Mutational analysis of a nanobody directed at Immunity protein 26

The starting design is a 116-residue nanobody that meets its target, Immunity protein 26, with all three complementarity-determining regions (CDRs) and part of its framework. All structures here are computed, and each effect comes from comparing predicted interfaces, with nothing measured experimentally.

Target sequence: MIDPADIRIGNYVWYYDYNMIEQAFQVEGIYNGYLYNTSLPQSKITLQKANPCILDLDLLRSFGFLAGDPAYQEDPDMYSLKYNRISSVHVKYSNHIFQPHTDSPIGLVPYGLPLVHVHQLQNWYHALTRDELEALY

Starting nanobody sequence: EVQLVESGGGLVQAGGSLGLSCSASGLIFSDYRMGWYRQAPGKQREFVARITVEGTTDYADTVKGRFTISRDNAKNTVYLQMNSLKPEDTAVYYCSSRRGFKPPYWGQGTLVTVSS

The two are predicted to dock like this:
């Protein structure tokens, strides 16, 4: 079950539709224990029916993160996303852990807590950049 | 066009084993999460198993320890090995593929009948 304090407008969660198929629900509104998305057939769900999206490489890439950028060289496990002309954010995937990294004089170093869920990735990105991640596909 | 084609369904006695496969075309298979769902007559479709692009697996509680999902990216194929089959496993089994947050693609289904 998702902690209501951890969910923001724009976050992705999973829910089971009327056919018991797991579907994405992007939050457009939060009110009185309900999550809303008016673009979906099931336009509202209770928070108890929302499941966190466990972060994986497919979901990370869906937000535009790419490994092996020559600018951040070398580490094929380091996924980066450019958010303005000179700045990027970085997440290393190693041993099934998604660990944010930041620039330092000795290169990219771990920073902050590991990310487990998509909404944590989204909220981390928003906190750093004041922008929202957009799913590319 | 994405196509998922299941095979391997048939009639099997309770306690027996059966292997399903699903061949995918029209997609970059290694980029897709793959899964199996099933639907018994008069019932809703239910989750059976999934496998991520990294190879992490997840199973419904009703099949844990009996079913094994695997993938072969070189052959664009996902498998479901079903052991210790029970009559309640009788269903049409559907292969699914998903990328990102989009709705999944589905195969046509393959019928598995488990007789007592």
């Amino acid at each position: 079950m998702i902690d209501p304090a951890d969910i923001r407008i724009g976050n992705y969660v999973w829910y089971y539709d009327y056919n018991m198929i797991e579907q994405a629900f992007q939050v457009e509104g939060i009110y009185n224990g309900y999550l809303y998305n008016t673009s979906l057939p099931q336009s509202k769900i209770t928070l108890q029916k929302a499941n966190p999206c466990i972060l994986d490489l497919d979901l990370l890439r869906s937000f535009g993160f790419l490994a092996g950028d020559p600018a951040y060289q070398e580490d094929p496990d380091m996924y980066s996303l450019k958010y303005n002309r000179i700045s990027s954010v970085h997440v290393k995937y190693s041993n099934h852990i998604f660990q944010p990294h930041t620039d330092s004089p000795i290169g990219l170093v771990p920073y902050g807590l590991p990310l487990v869920h998509v909404h944590q990735l989204q909220n981390w990105y928003h906190a750093l950049t004041r922008d929202e991640l957009e799913a590319l596909y | 066009e994405v196509q998922l084609v299941e095979s391997g369904g048939g009639l099997v006695q309770a306690g027996g084993s059966l292997g399903l496969s699903c061949s995918a075309s029209g997609l970059i298979f290694s980029d897709y999460r793959m899964g199996w769902y099933r639907q018994a007559p008069g019932k809703q479709r239910e989750f059976v198993a999934r496998i991520t692009v990294e190879g992490t697996t997840d199973y419904a509680d009703t099949v844990k320890g009996r079913f094994t999902i695997s993938r072969d990216n070189a052959k664009n194929t996902v498998y479901l090995q079903m052991n210790s089959l029970k009559p309640e496993d009788t269903a049409v089994y559907y292969c699914s593929s998903r990328r990102g947050f989009k709705p999944p693609y589905w195969g046509q289904g393959t019928l598995v009948t488990v007789s007592s």

Numbering runs sequentially along each chain and follows no antibody scheme. In CDR3, the binder's Phe101 sits in a hydrophobic pocket formed by target Tyr12, Trp14, Ala24, Leu59, Phe63, Val118 and Ala135. Binder Arg33 and Arg50 form salt bridges with target Asp58 and Glu22, respectively, while binder Tyr37, Arg45, Pro104 and Trp106 surround target Ile21. Every mutation is made in the binder, on the current lead, which is initially this design.

Design 1. Changing threonine 56 to leucine and phenylalanine 101 to tryptophan is predicted to strengthen binding. In CDR2, leucine rests against target His96, which threonine only grazed. The larger tryptophan keeps most of the pocket contacts, trades target Ala135 for Cys53, and hydrogen-bonds to target Ser62, while its backbone pairs with that of target Tyr137. Either mutation could account for the gain, and both enter the current lead.

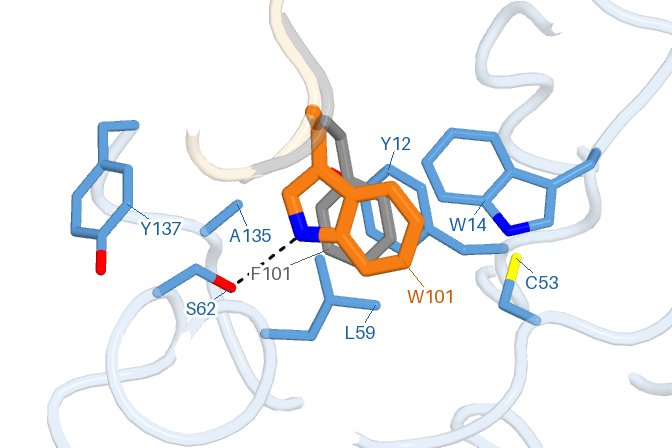
Phenylalanine 101 to tryptophan, with the old side chain in gray, the new in orange, and target residues including Tyr12, Trp14 and Ser62 in blue. Each close-up shows one of several predicted models, with close polar atoms joined by dashes; some don't hold up in repeat predictions, and the text doesn't count them.

Design 2. Glutamate 54 to methionine with tryptophan 101 to valine is likely a major setback. Methionine, in CDR2, still touches target Leu57 but loses the hydrogen bond to its backbone. Valine retains only target Tyr12 and Ala24 of the pocket, plus the backbone bond to Tyr137. An underfilled pocket is a plausible cause, although the two effects are not separated.

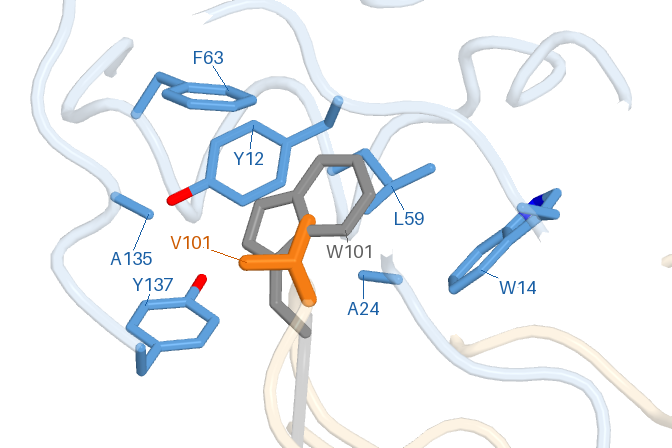
Tryptophan 101 to valine, with target Tyr12, Trp14, Ala24 and Phe63.

Design 3. For arginine 50 to threonine, arginine 98 to asparagine and proline 103 to leucine, the predicted result is a severe setback. No reliable binding arrangement emerges. In the current lead, Arg50 of CDR2 pairs with target Glu22, while Arg98 of CDR3 lies against target Trp14 and hydrogen-bonds to the Glu22 backbone. Pro103 merely brushes target Gln23. Shorter, neutral replacements for both arginines may leave this acidic site without partners.

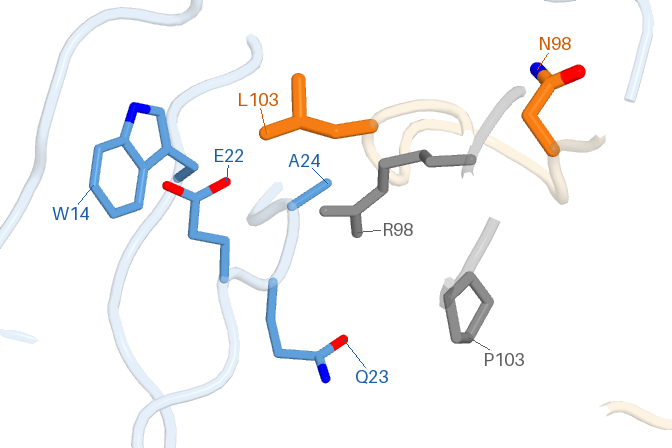
Arginine 98 to asparagine and proline 103 to leucine, near target Trp14, Glu22 and Gln23.

Design 4. Leucine 56 to aspartate, arginine 98 to tryptophan and glycine 100 to asparagine together leave predicted binding much worse. The complex cannot be placed with confidence. The mutations put a charge where leucine met target His96, replace the flexible Arg98 with a bulky ring, and add a side chain where the CDR3 backbone hydrogen-bonds to target Asp58. Any of these could be responsible.

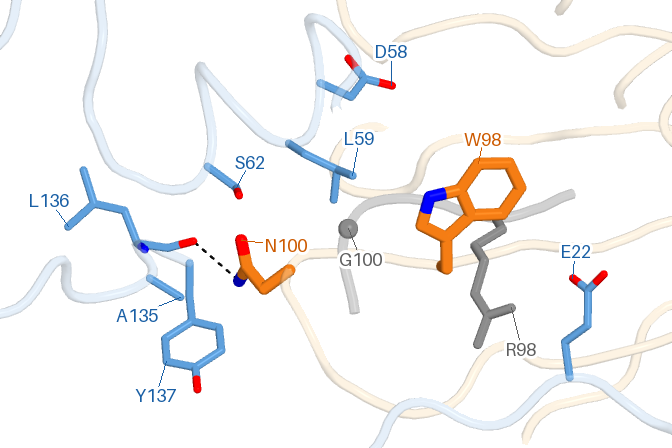
Glycine 100 to asparagine and arginine 98 to tryptophan, near target Glu22, Asp58 and Leu59.

Design 5. The combination of arginine 33 to tyrosine, threonine 52 to arginine and arginine 98 to asparagine is a large loss for computed binding. Its placement is again uncertain. In the current lead, Arg33 of CDR1 bridges target Asp56 and Asp58, which neutral tyrosine cannot do. An arginine at CDR2 position 52, where threonine just reaches target Asp56, does not appear to compensate, though the loss of Arg98 clouds that inference.

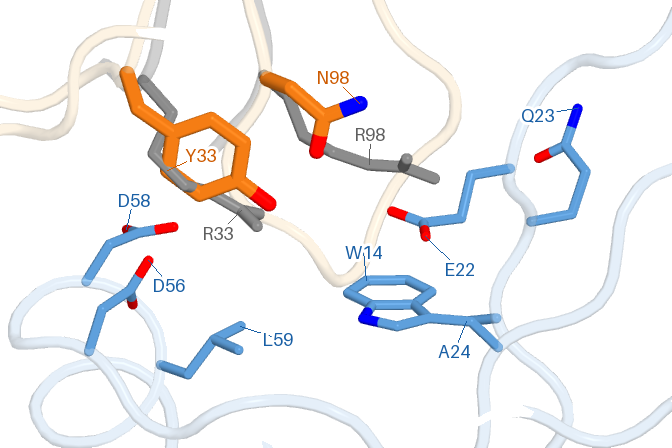
Arginine 33 to tyrosine and arginine 98 to asparagine, laid onto the earlier design's pose, with target Trp14, Glu22, Asp56 and Asp58.

Design 6. Changing threonine 52 to serine and arginine 99 to tyrosine is expected to weaken binding sharply. Serine keeps the marginal contact with target Asp56, and tyrosine lies against target Tyr137 as the CDR3 arginine did. The backbone bond between binder Trp101 and target Tyr137 disappears, hinting at a shifted loop, but the contacts do not explain so large a drop.

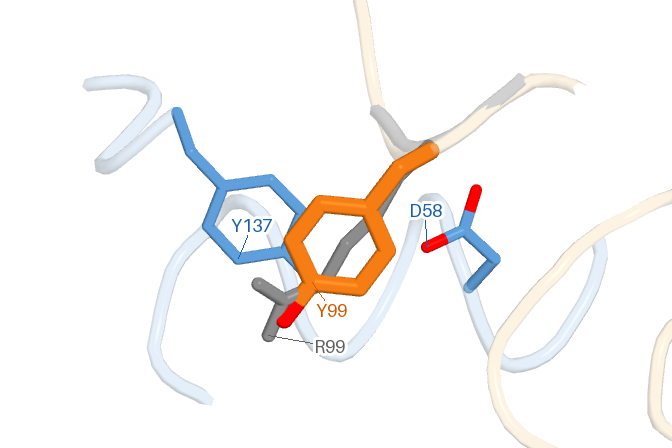
Arginine 99 to tyrosine, with target Asp58 and Tyr137.

Design 7. Tryptophan 101 to leucine is likely a setback. Leucine still meets target Tyr12, Trp14, Ala24 and Leu59, but it gives up Cys53, Phe63 and Val118 along with the hydrogen bonds to Ser62 and Tyr137. This single mutation suggests that hydrophobicity alone is insufficient, and that the pocket prefers the reach and flat surface of an aromatic ring.

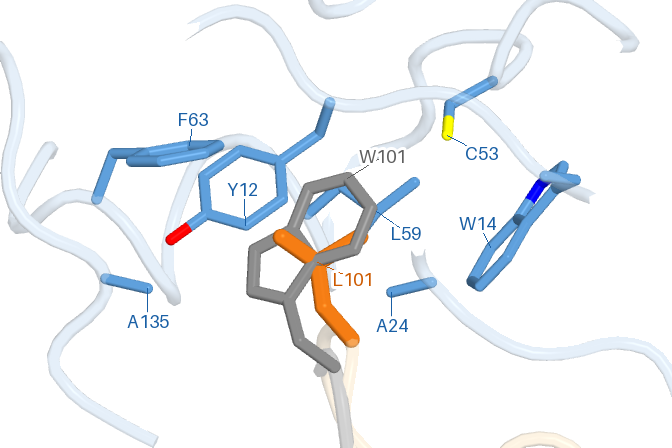
Tryptophan 101 to leucine, with target Tyr12, Trp14, Leu59 and Phe63.

Design 8. Glutamate 54 to leucine, arginine 98 to leucine and glycine 100 to histidine amount to a large predicted setback. No dependable complex is obtained. Leucine side chains cannot make the hydrogen bonds that binder Glu54 and Arg98 made to the backbones of target Leu57 and Glu22, and histidine may crowd the approach to target Asp58.

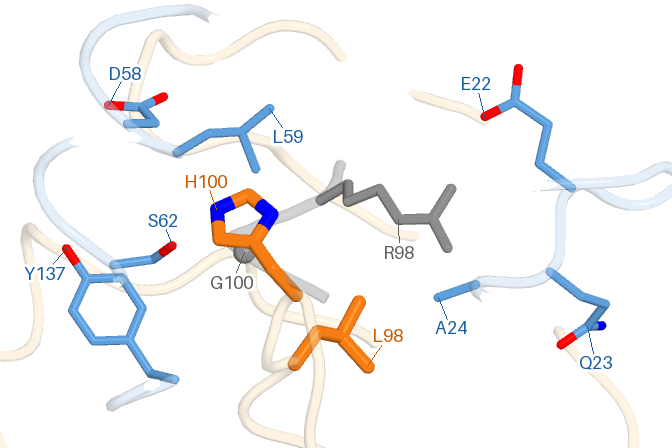
Glycine 100 to histidine and arginine 98 to leucine, near target Glu22, Asp58 and Ser62.

Design 9. With arginine 33 to tyrosine, leucine 56 to phenylalanine and lysine 102 to arginine, the modelled interface is far worse. The binder finds no convincing position. Position 56 stays hydrophobic, and position 102, which adjoins target Tyr137 in the current lead, stays positive. Suspicion therefore falls on the charge removed beside target Asp56 and Asp58, although that mutation is not tested alone.

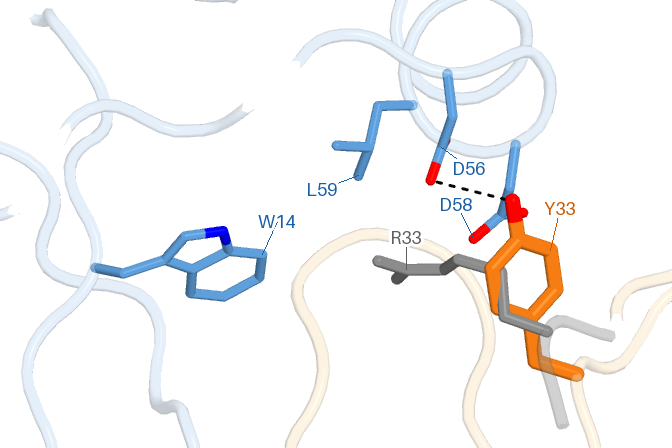
Arginine 33 to tyrosine, with target Trp14, Asp56, Asp58 and Leu59.

Design 10. Arginine 98 to tyrosine with tryptophan 101 to isoleucine is a heavy loss for predicted binding. The resulting arrangement is too uncertain to interpret. Both residues lay against target Trp14, so the pair may undermine the CDR3 anchor twice, by removing the arginine's bond to target Glu22 and by putting a small, branched side chain in the pocket.

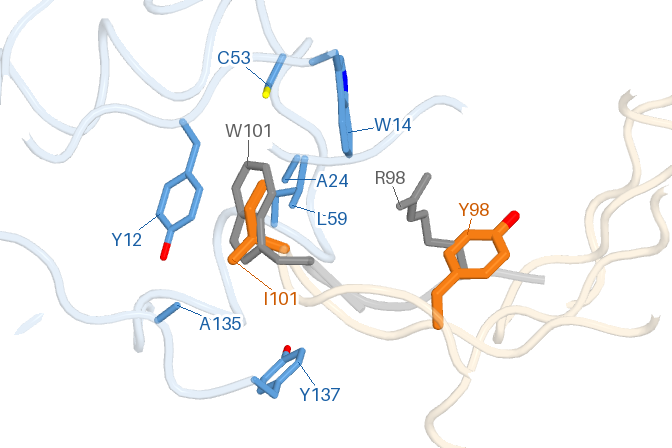
Tryptophan 101 to isoleucine and arginine 98 to tyrosine, near target Tyr12, Trp14 and Ala24.

Design 11. Changing tyrosine 32 to histidine leaves predicted binding about as it is. Neither side chain at this CDR1 position makes a persistent contact with the target, which probably explains the indifference. The current lead keeps its tyrosine.

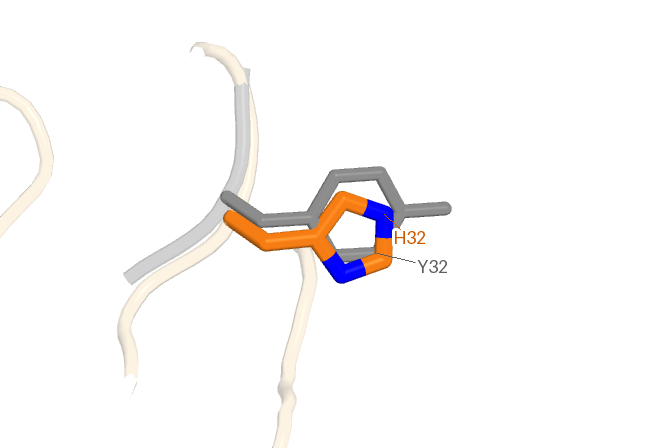
Tyrosine 32 to histidine, with no target residue near enough to be drawn.

Design 12. Proline 103 to glycine with proline 104 to phenylalanine is likely a setback. The light touch of binder Pro103 on target Gln23 is lost, as is the contact of Pro104 with target Ile21, and neither replacement engages the target consistently. Because proline restricts the backbone, removing both may also loosen the end of CDR3.

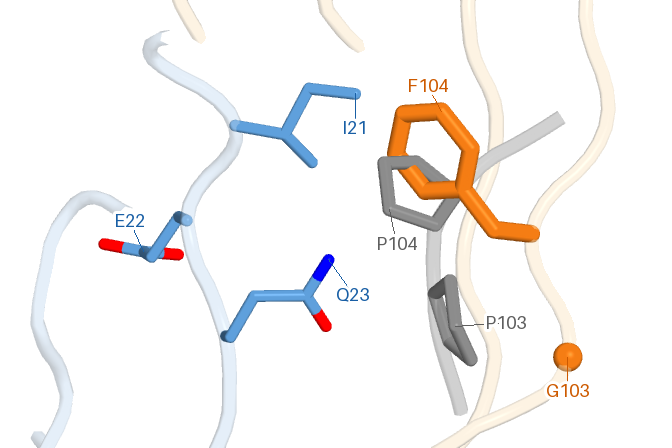
Proline 103 to glycine and proline 104 to phenylalanine, with target Ile21, Glu22 and Gln23.

Design 13. For valine 53 to isoleucine, the predicted result is an improvement. Valine at this CDR2 position only skims target Leu57, Asp58 and Arg61, whereas isoleucine settles against Leu57 and Asp58. Its extra methylene group apparently closes a small gap while preserving the branched shape. Ile53 joins Leu56 and Trp101 in the current lead.

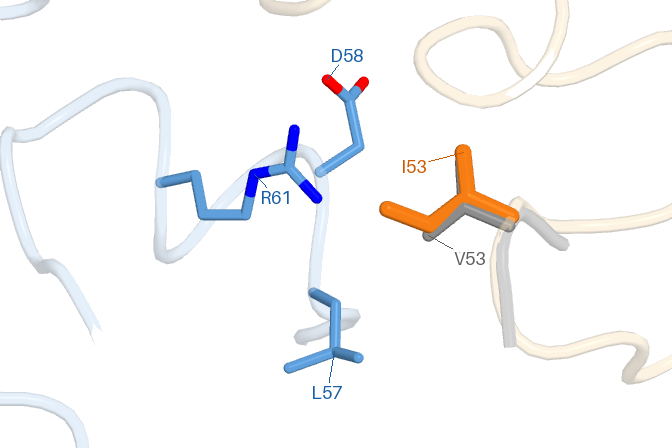
Valine 53 to isoleucine, with target Leu57, Asp58 and Arg61.

Design 14. Aspartate 31 to glutamine, arginine 33 to glycine and glycine 100 to isoleucine together make expected binding much worse. No trustworthy complex forms in the prediction. CDR1 loses the charges behind its salt bridges, from binder Asp31 to target Arg61 and from binder Arg33 to target Asp58. Isoleucine also adds bulk where the binder's backbone meets that same target aspartate.

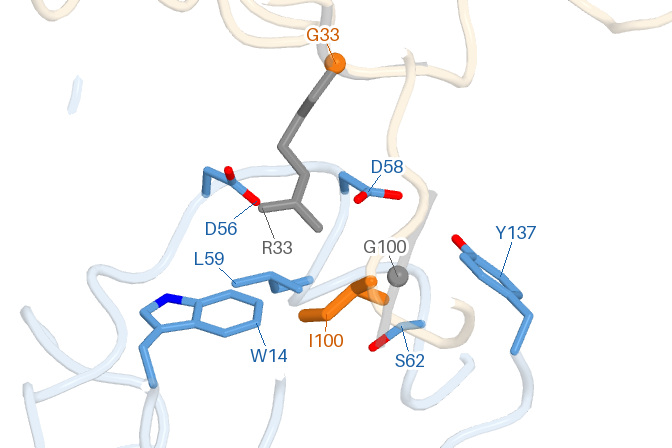
Glycine 100 to isoleucine and arginine 33 to glycine, laid onto the earlier design's pose, near target Asp56, Asp58 and Leu59.

Design 15. The set of aspartate 31 to tyrosine, glutamate 54 to proline and proline 104 to lysine is a large computed loss for binding. The binder's position is unresolved. The mutations remove the partner of target Arg61, constrain CDR2 where it met target Leu57 and Tyr93, and introduce a charge beside the hydrophobic target Ile21. Their individual costs are unknown.

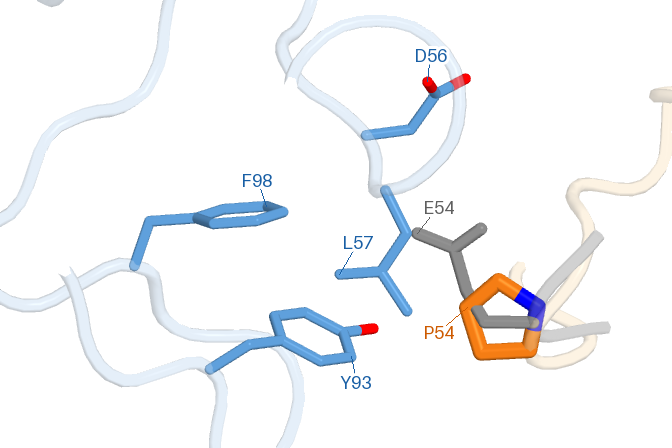
Glutamate 54 to proline, with target Asp56, Leu57 and Tyr93.

Design 16. Changing arginine 33 to lysine, leucine 56 to phenylalanine and tryptophan 101 to phenylalanine leaves modelled binding roughly unchanged. Lysine forms salt bridges with both target Asp56 and Asp58, where arginine in the current lead reaches only Asp58. Phe56 keeps target His96, and Phe101 fills the pocket without tryptophan's hydrogen bonds. Elsewhere, binder Ile53 reaches target Arg61, binder Arg98 gains a salt bridge to target Glu22, and binder Glu54 shifts its hydrogen bond from target Leu57 to Tyr93. Binder Gln44 loses its bond to target Tyr18. Gains and losses seem to cancel, and the current lead stands.

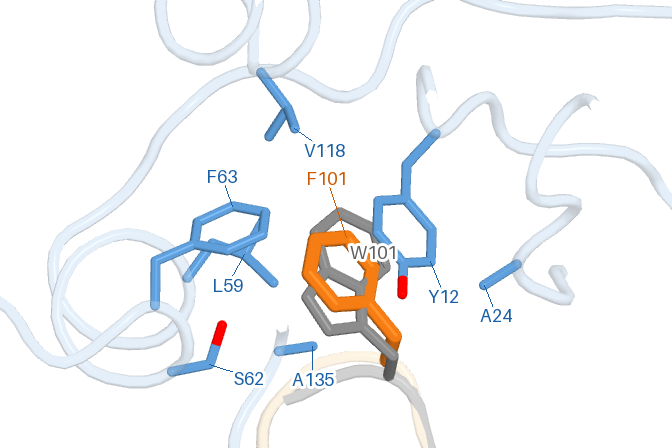
Tryptophan 101 to phenylalanine, with target Tyr12, Ser62, Phe63 and Ala135.

Design 17. Leucine 56 to isoleucine, glycine 100 to glutamate and lysine 102 to asparagine are together likely a setback. The binder adopts a different orientation, in which Ile56 no longer holds target His96. Glu100 lies against target Tyr137 without the former backbone bond to Asp58, and Asn102 moves to target Gln23 and the Ala24 backbone. Bulk and negative charge near target Asp58 may drive this rearrangement.

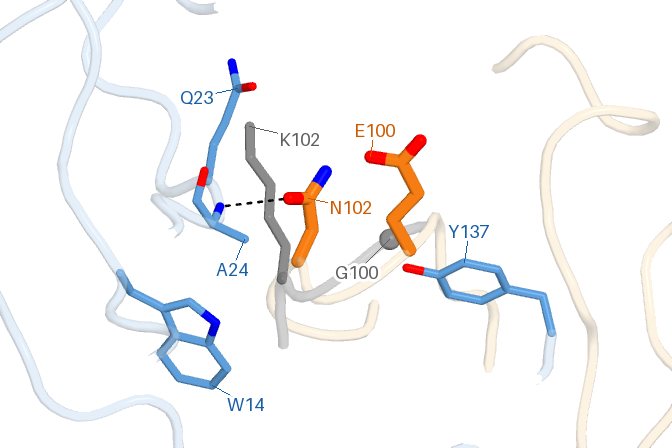
Glycine 100 to glutamate and lysine 102 to asparagine, with the old binder laid onto the new pose, near target Gln23, Ala24 and Tyr137.

Design 18. Arginine 33 to lysine, glutamate 54 to aspartate and tryptophan 101 to phenylalanine amount to a predicted improvement. Lysine again engages target Asp56 and Asp58, and phenylalanine occupies the pocket, regaining target Ala135. The shorter aspartate stays against target Leu57 and Tyr93, exchanging a hydrogen bond with the Leu57 backbone for one with Tyr93. Binder Ile53 also reaches target Arg61. This design differs from design 16 only in having Asp54 and Leu56, so its advantage presumably involves one or both. All three mutations are carried forward.

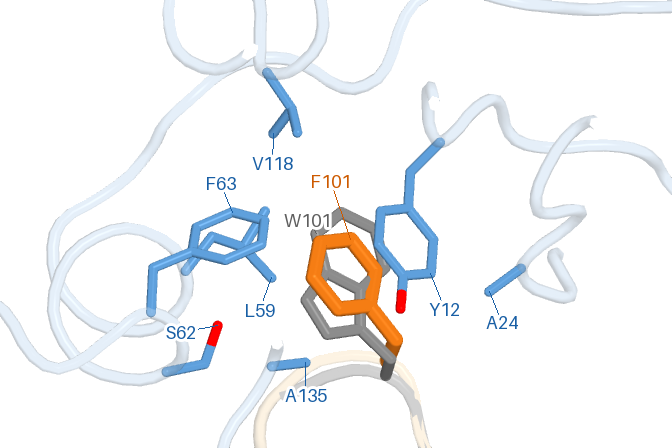
Tryptophan 101 to phenylalanine, with target Tyr12, Leu59, Phe63 and Val118.

Design 18 is the best overall, with a confidently modelled interface and predicted binding far better than at the start. It carries Lys33, Ile53, Asp54 and Leu56, while position 101 has returned to phenylalanine.

Final nanobody sequence: EVQLVESGGGLVQAGGSLGLSCSASGLIFSDYKMGWYRQAPGKQREFVARITIDGLTDYADTVKGRFTISRDNAKNTVYLQMNSLKPEDTAVYYCSSRRGFKPPYWGQGTLVTVSS

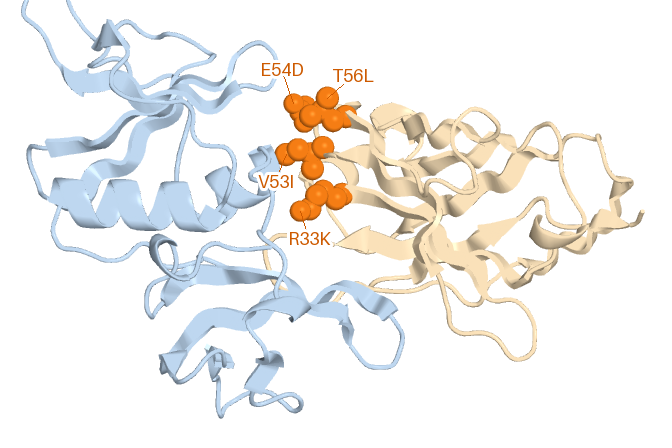
The whole final complex, with the target in pale blue, the binder in pale orange and side chains that differ from the start as orange spheres.

The predictions favor an aromatic anchor at binder position 101, either phenylalanine or tryptophan, in the pocket lined by target Tyr12, Trp14, Leu59 and Phe63. Around it, they favor lysine or arginine at 33 facing target Asp56 and Asp58, arginines at 50 and 98 beside target Glu22, and glycine at 100. In CDR2, they favor isoleucine at 53 against the target's Leu57 helix and, less certainly, aspartate at 54 for target Tyr93 and leucine at 56 for target His96. The best design also keeps binder Pro104 and the framework residues around target Ile21.

The predictions argue against smaller aliphatic residues at 101, neutral residues at 33, side chains at 100, and replacement of Asp31, Arg98, Arg99 or the CDR3 prolines. Apart from leucine at 101, these warnings rest on combined mutations and are correspondingly tentative.